The starting design was a nanobody (VHH) modelled against the bacterial UPF0102 protein OP8BY_2147, lying across a helical surface and a neighbouring loop of the target.

Target sequence: MEKDKVGSLPFGRWGEDIAAEYLEKKGFRILDRHFQFHHTEIDLVAHDGQYLVFIEVKTRSSGDFGCPEEAITERKKAHLRRAAEGYLYLNQLNNIDCRFDVISILFSDGQPPAIEHLVNAFE

Starting nanobody sequence: EVQLVESGGGLVQPGGSLTLSCAASGFTFSSAVLAWYRQAPGKKRELVAGITTKGTTGYMDSVKGRFTISRDNAKNSVYLQMNSLRAEDTAVYYCAALVGPDWTEQYWGQGTLVTVSS

A model of the two together, with the target as the first chain:
């Protein structure tokens, strides 16, 4: 598991670590990061109570756009669903309550990152 | 009262090094996400480096490998070690903190000037 040199993480990966810490502060238990299935990826997989939660982390370096939730395309949703199905298959999980969450982190000019958590962002 | 005070800026030649420091007070430092931003004349303020509560770091591409962010929770301080400085690194550098229960509170220092000039 040696992909990057020490101290050389891209901001996208740093954003995922912020999201994971945010979720842990809210009582989530992080199970996996960067889960890949074929040509799809889930940024974070976590437990929130009885829910298995698949999380997309969006990091943006521009403040030009409005609400981050508006950037979830149908293509992105399909990729997340496919990756989630792979996760369930590979871990032999059946009849488990699942949901998809989005965490958006906006790095704006002149402001610290803004974090939004969209619970159950889509089905 | 929240305060962030930067220091360590100055004039340095290309290829030189500087260490910026930011002393914090008025909040629980160990629970904050810390960052350094910079603003060059006529440009937007941009995120340079960040460090999480667990010490995970991130950098903008142009400084990766040259700058190192670190934190010392015992001293309520965050640092930016800047090596191999270039003219384009000239800017006012700002310490920033994201604090509070859900990291909804944002605070900035006054800035410290770094000038890289031959």
């Amino acid at each position: 598991m040696e992909k990057d040199k020490v101290g050389s993480l891209p901001f996208g990966r740093w954003g995922e670590d912020i999201a994971a810490e945010y979720l842990e502060k809210k009582g989530f238990r992080i199970l996996d990061r960067h889960f890949q299935f074929h040509h799809t990826e889930i940024d974070l997989v976590a437990h929130d109570g009885q829910y298995l939660v698949f999380i997309e982390v969006k990091t943006r370096s521009s403040g030009d756009f409005g609400c981050p939730e508006e950037a979830i395309t149908e293509r992105k949703k399909a990729h997340l669903r496919r990756a989630a199905e792979g996760y369930l298959y590979l871990n032999q999980l059946n009849n488990i309550d699942c949901r998809f969450d989005v965490i958006s982190i906006l790095f704006s000019d002149g402001q610290p990152p803004a974090i939004e958590h969209l619970v159950n962002a889509f089905e | 009262e929240v305060q962030l005070v930067e220091s360590g800026g100055g004039l340095v030649q290309p290829g030189g090094s500087l260490t910026l420091s930011c002393a914090a007070s008025g909040f629980t430092f160990s629970s904050a996400v810390l960052a350094w931003y910079r603003q060059a004349p006529g440009k937007k303020r941009e995120l340079v480096a960040g460090i999480t509560t667990k010490g995970t770091t991130g950098y903008m591409d142009s400084v990766k490998g040259r700058f190192t962010i670190s934190r010392d929770n015992a001293k309520n301080s965050v640092y930016l070690q800047m090596n191999s400085l270039r003219a384009e690194d000239t800017a006012v550098y700002y310490c920033a903190a994201l604090v509070g229960p859900d990291w909804t509170e944002q605070y900035w220092g006054q800035g410290t000037l770094v000038t890289v000039s031959s």

Residues are numbered sequentially along each chain, not by an antibody scheme. All structures described here, and all gains, losses and ties in binding, were computed rather than measured.

The binder's CDRs covered the target helix from Trp14 to Lys25. Val33 of CDR1 rested on target Trp14, CDR2 formed hydrogen bonds with target Glu21, and Trp103 of CDR3 lay further along the helix. The binder's framework also took part: Tyr37, Lys44, Arg45 and Trp108 met the target loop from Asp109 to Pro112, while Leu47 and Met60 sat against target Phe11. Each step was made on the best design so far, called the current lead.

## Step 1: T52S

Binder Thr52, in CDR2, lay against target Trp14 and Glu21 and was hydrogen-bonded to the latter. The complex with the T52S variant was predicted to be about as tight as with the starting design, which remained the current lead. Ser52 touched and hydrogen-bonded to target Asp17 instead. Nearby, binder Val33 reached target Ile18, while binder Thr56 lost its backbone hydrogen bond to target Trp14. These and other small shifts may have cancelled out.

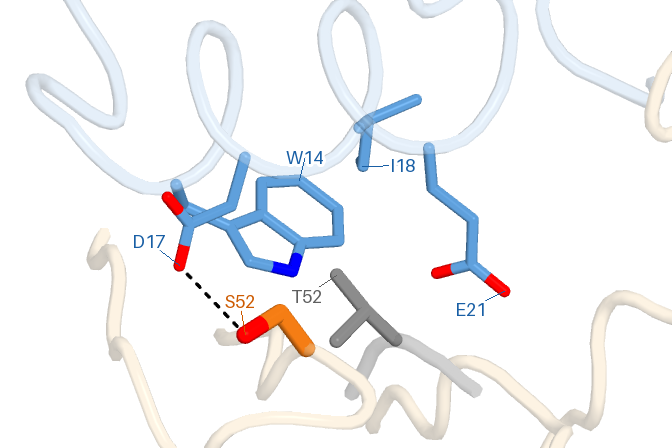
T52S, with the old side chain in gray, the new one in orange, and target Trp14, Asp17, Ile18 and Glu21 in blue. Each close-up shows one of several predicted models, with close polar atoms joined by dashes; the description keeps to bonds found in a majority of the models.

## Step 2: T52H

T52H put an imidazole ring where the binder's threonine met target Trp14 and Glu21. Introduced into the current lead, it produced a loss in predicted binding and was dropped. His52 could not be placed reliably, so its contacts are unknown. The ring was plausibly too bulky for a position so close to the helix.

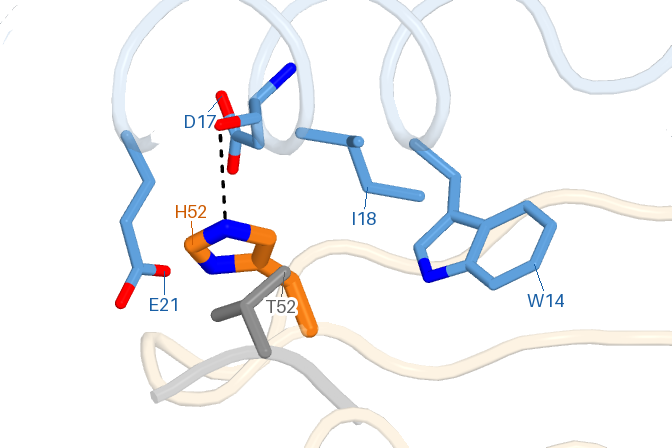
T52H beside target Trp14, Asp17, Ile18 and Glu21.

## Step 3: P101E

The change was P101E in CDR3, where the proline's backbone formed a hydrogen bond with target Lys25. The binder's modelled hold was neither tighter nor looser, and proline stayed. The position of Glu101 was uncertain. A glutamate could in principle pair with the lysine, but nothing here showed a benefit from the added charge.

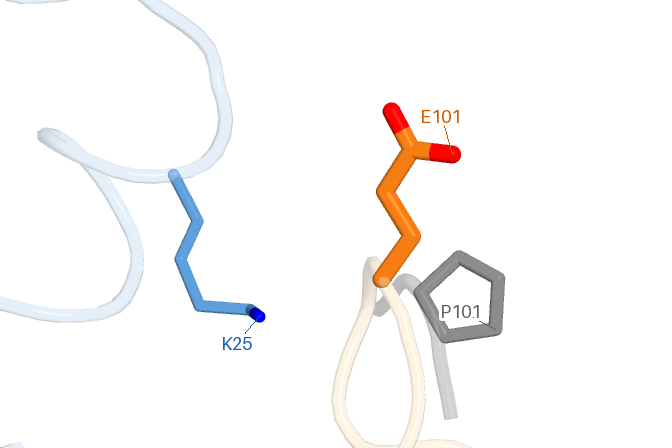
P101E with target Lys25.

## Step 4: G50L

G50L added a branched, nonpolar side chain to binder Gly50, a CDR2 residue that only grazed target Phe11 and Trp14. This variant was predicted to bind more loosely than the current lead and was set aside. No dependable placement emerged for Leu50. One reading is that glycine left room that the target's aromatic rings needed.

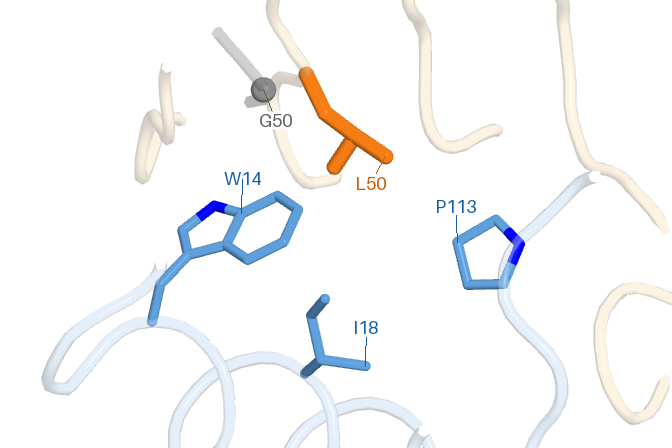
G50L with target Trp14, Ile18 and Pro113.

## Step 5: W103H

Binder Trp103, in CDR3, spread across target Ile18, Glu21, Tyr22 and Lys25, and W103H gave it a smaller, more polar ring. The resulting complex was computed to be less tight than that of the current lead, so tryptophan was retained. Where His103 sat was unclear, but it probably could not cover the helix as the broad indole had.

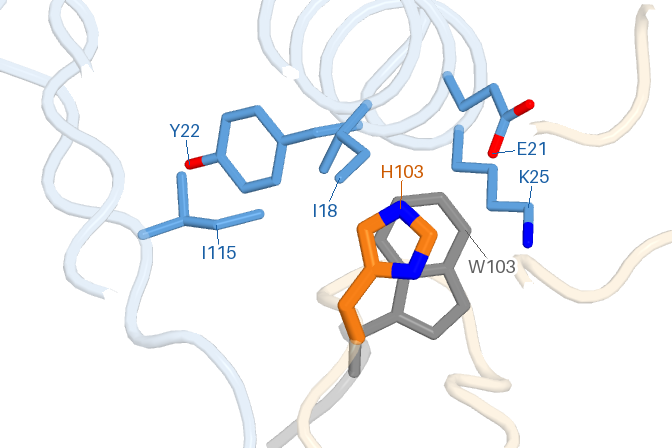
W103H among target Ile18, Glu21, Tyr22, Lys25 and Ile115.

## Step 6: T52R

T52R replaced the CDR2 threonine beside target Trp14 and Glu21 with a long, positively charged residue. In the current lead it caused a loss in modelled binding and was not kept. Arg52 had no trustworthy position. Although target Asp17 and Glu21 offered opposite charges, arginine's size and the missing hydroxyl likely outweighed any attraction.

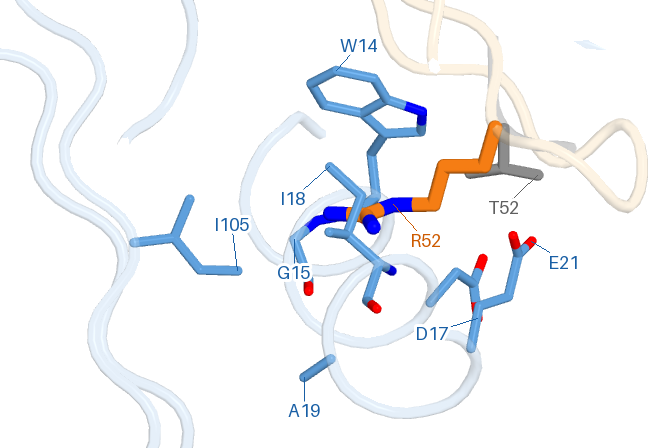
T52R laid onto the earlier design's pose, with target residues including Trp14, Asp17, Ile18 and Glu21.

## Step 7: S31M

The mutation was S31M in CDR1, at a serine that just brushed target Lys25. The expected hold on the target was essentially unchanged, and the current lead stood. Met31 found no lasting contact, which suggests that its added nonpolar surface lay outside the interface.

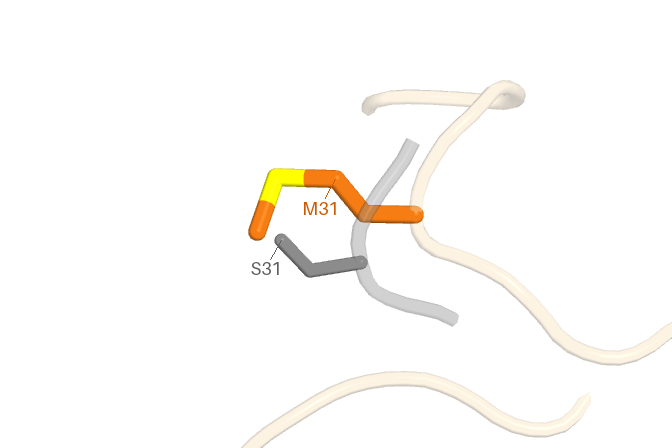
S31M, with no target residue close enough to be drawn.

## Step 8: A97V

A97V enlarged binder Ala97, at the base of CDR3, which had only marginal contact with target Pro112. The variant was predicted to bind much like the current lead and was not carried forward. Val97 did not engage the target consistently, so the extra bulk apparently added nothing to the interface.

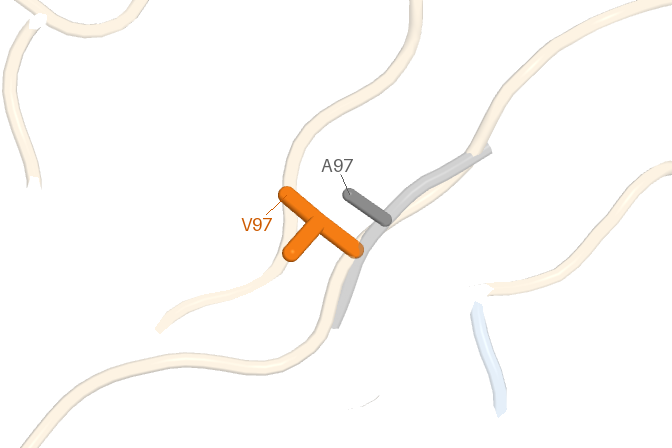
A97V, with no target residue near enough to appear.

## Step 9: T52V

T52V kept the shape of binder Thr52 against target Trp14 and Glu21 but exchanged its hydroxyl for a methyl group. The modelled complex was less tight than that of the current lead, and the mutation was dropped. Val52 could not be located with confidence. Because serine had been tolerated and the similarly sized valine was not, the hydroxyl seemed to matter more than threonine's shape.

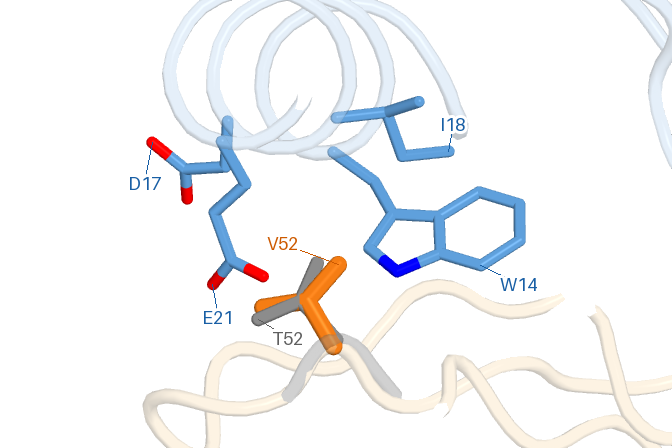
T52V next to target Trp14, Asp17, Ile18 and Glu21.

## Step 10: T56A

Binder Thr56, in CDR2, leaned on target Asp17 and made a backbone hydrogen bond to target Trp14. T56A trimmed its side chain to a methyl group. Introduced into the current lead, it produced a large gain in predicted binding, and this variant became the new lead.

Ala56 kept both interactions, and the backbone hydrogen bond from binder Arg45 to target Asp109 was lost, so the contacts do not explain the gain. Possibly the smaller side chain relieved crowding against the helix, or avoided the cost of partly burying a hydroxyl.

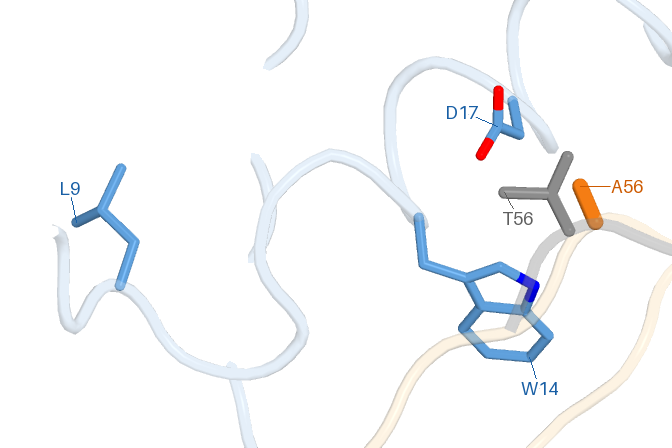
T56A with target Leu9, Trp14 and Asp17.

## Step 11: T104D

The change, made on the lead now carrying Ala56, was T104D, at a CDR3 threonine with no regular target contact. The computed hold came out neither stronger nor weaker, and threonine stayed. Asp104 was just as uninvolved. Although it adjoined binder Trp103, its charge seemingly had no partner on the target.

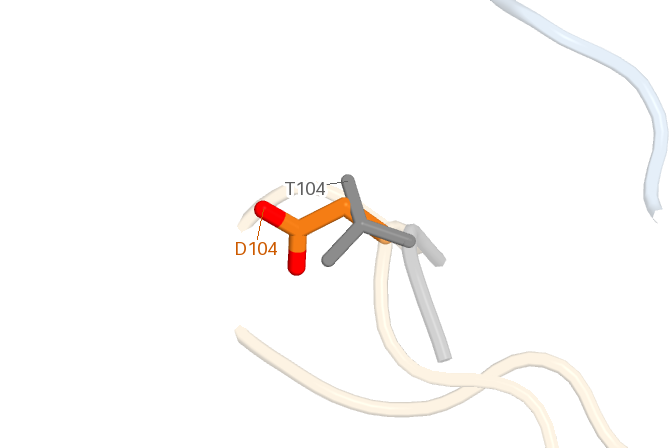
T104D, with no target residue within drawing range.

## Step 12: S31E

S31E placed a negative charge in CDR1 at Ser31, which had no persistent target contact in the current lead. The variant was expected to bind about as well as that lead and was not adopted. Glu31 also stayed clear of the target. Together with the methionine result, this pointed to a tolerant, peripheral position.

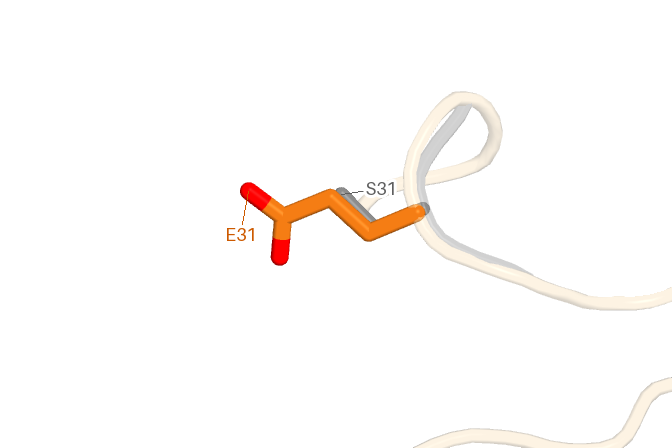
S31E, with no target residue close enough to show.

## Step 13: V33I

Binder Val33, in CDR1, rested on target Trp14, and V33I lengthened it by one carbon. The complex with this variant was predicted to be tighter than with the current lead, and the mutation was carried forward alongside T56A.

Ile33 kept the contact with target Trp14 and also reached Ile18. Elsewhere, binder Trp103 gained contact with target Ile115, and binder Trp108 with target Gln111 and Pro112. The longer side chain probably filled a small hydrophobic gap against the helix, and may have helped the rest of the binder settle.

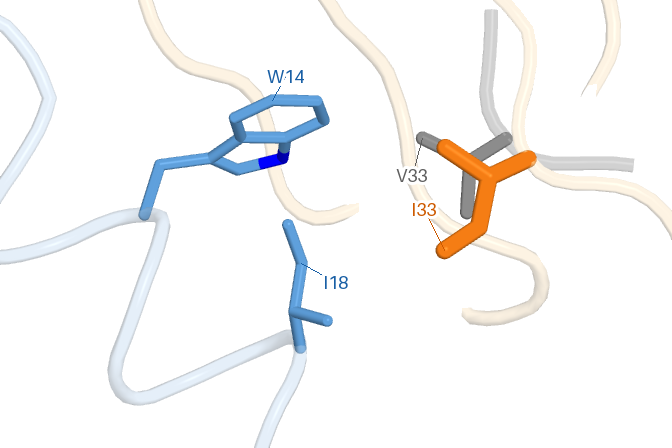
V33I against target Trp14 and Ile18.

## Step 14: T52I

T52I put a larger, nonpolar residue in place of the CDR2 threonine that touched target Trp14 and hydrogen-bonded to Glu21. Added to the current lead, it reduced predicted binding and was discarded.

Ile52 touched target Trp14, Asp17, Ile18 and Glu21, but the hydrogen bond was gone. Binder Ile33 also lost target Ile18, and binder Trp108 lost target Gln111 and Pro112. Wider contact apparently did not repay covering acidic residues with a side chain unable to bond to them. Of the replacements tried here, only the small, hydroxyl-bearing serine had been tolerated.

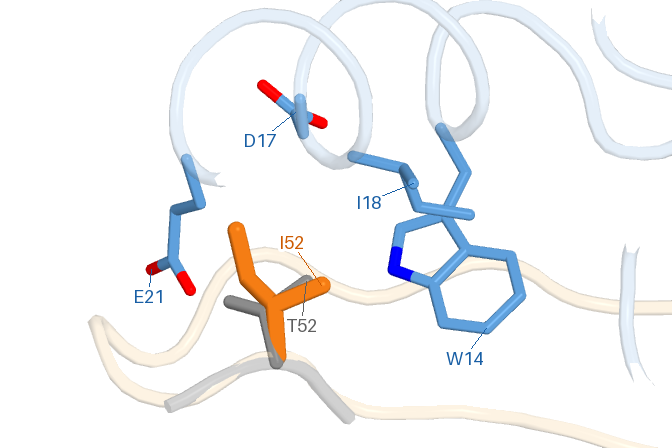
T52I among target Trp14, Asp17, Ile18 and Glu21.

## Step 15: G50I

The mutation was G50I, at the CDR2 glycine that lightly touched target Trp14 in the current lead. The binder's predicted hold became far looser, and glycine was kept.

Ile50 pressed against target Trp14 and Pro113. Meanwhile, target Trp14 lost its contact with binder Ile33 and its hydrogen bond to the backbone of binder Ala56, and binder Met60 parted from target Phe11. The side chain probably acted as a wedge between the two surfaces, which would also fit the leucine result.

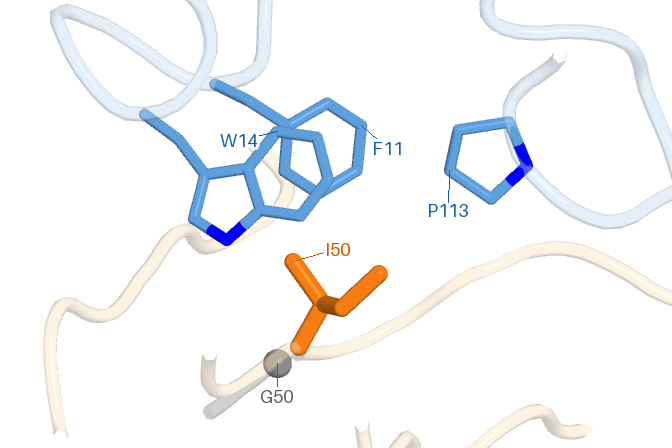
G50I with target Phe11, Trp14 and Pro113.

## Step 16: Q106T

Q106T shortened binder Gln106, a CDR3 residue lying against target Pro112. The variant was modelled to bind about as tightly as the current lead, which stayed in place. Thr106 still met target Pro112, although binder Trp108 lost contact with target Gly110 and Gln111. Either side chain seemed able to cover the proline adequately.

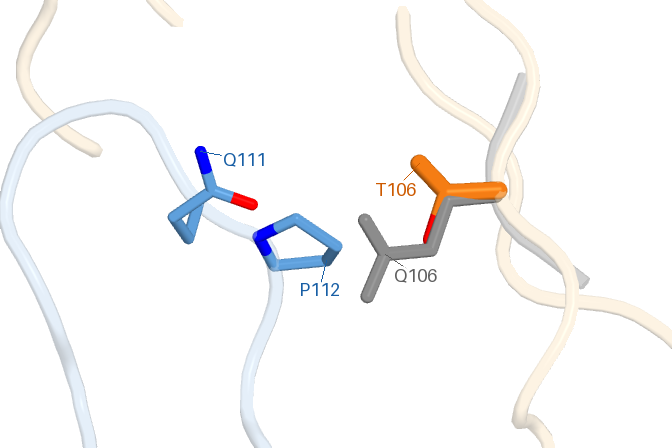
Q106T beside target Gln111 and Pro112.

## The resulting design

The best design overall carried V33I and T56A. It was predicted to bind far better than the start, with moderate confidence in the modelled interface.

Final nanobody sequence: EVQLVESGGGLVQPGGSLTLSCAASGFTFSSAILAWYRQAPGKKRELVAGITTKGATGYMDSVKGRFTISRDNAKNSVYLQMNSLRAEDTAVYYCAALVGPDWTEQYWGQGTLVTVSS

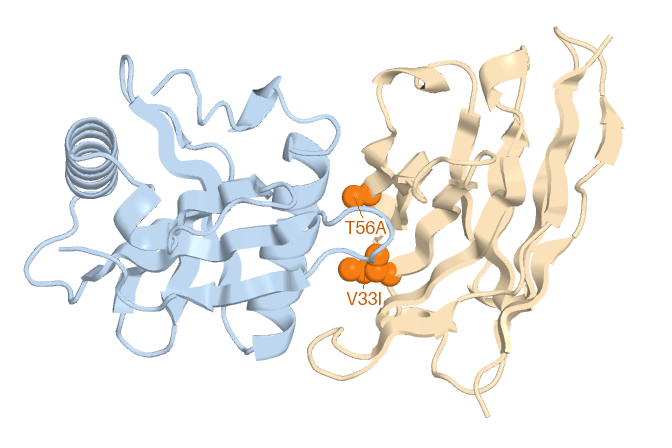
The whole final complex, with the target in pale blue, the binder in pale orange, and the mutated side chains Ile33 and Ala56 as orange spheres.

## What the target wants from a binder

The predictions favored a close fit around target Trp14, Ile18 and Glu21. On the binder, that meant isoleucine over valine at 33, alanine over threonine at 56, glycine at 50, and a small hydroxyl-bearing residue at 52. They also favored tryptophan over histidine at 103, where the final design covered target Glu21, Tyr22, Lys25 and Ile115.

Other binder residues supported the modelled interface but were never varied, so their preferences remain untested. Thr53 and Lys54 hydrogen-bonded to target Glu21, and Lys54 and Lys44 formed salt bridges with target Glu24 and Asp109, respectively. Leu47 and Met60 gave target Phe11 a nonpolar surface, while Tyr37, Arg45, Leu98 and Trp108 lined the target loop from Gly110 to Pro113.

The predictions argued against bulky side chains at binder position 50, large or purely nonpolar ones at 52, and trading away the indole at 103. The mutations tried at 31, 97, 101, 104 and 106 made little difference to predicted binding.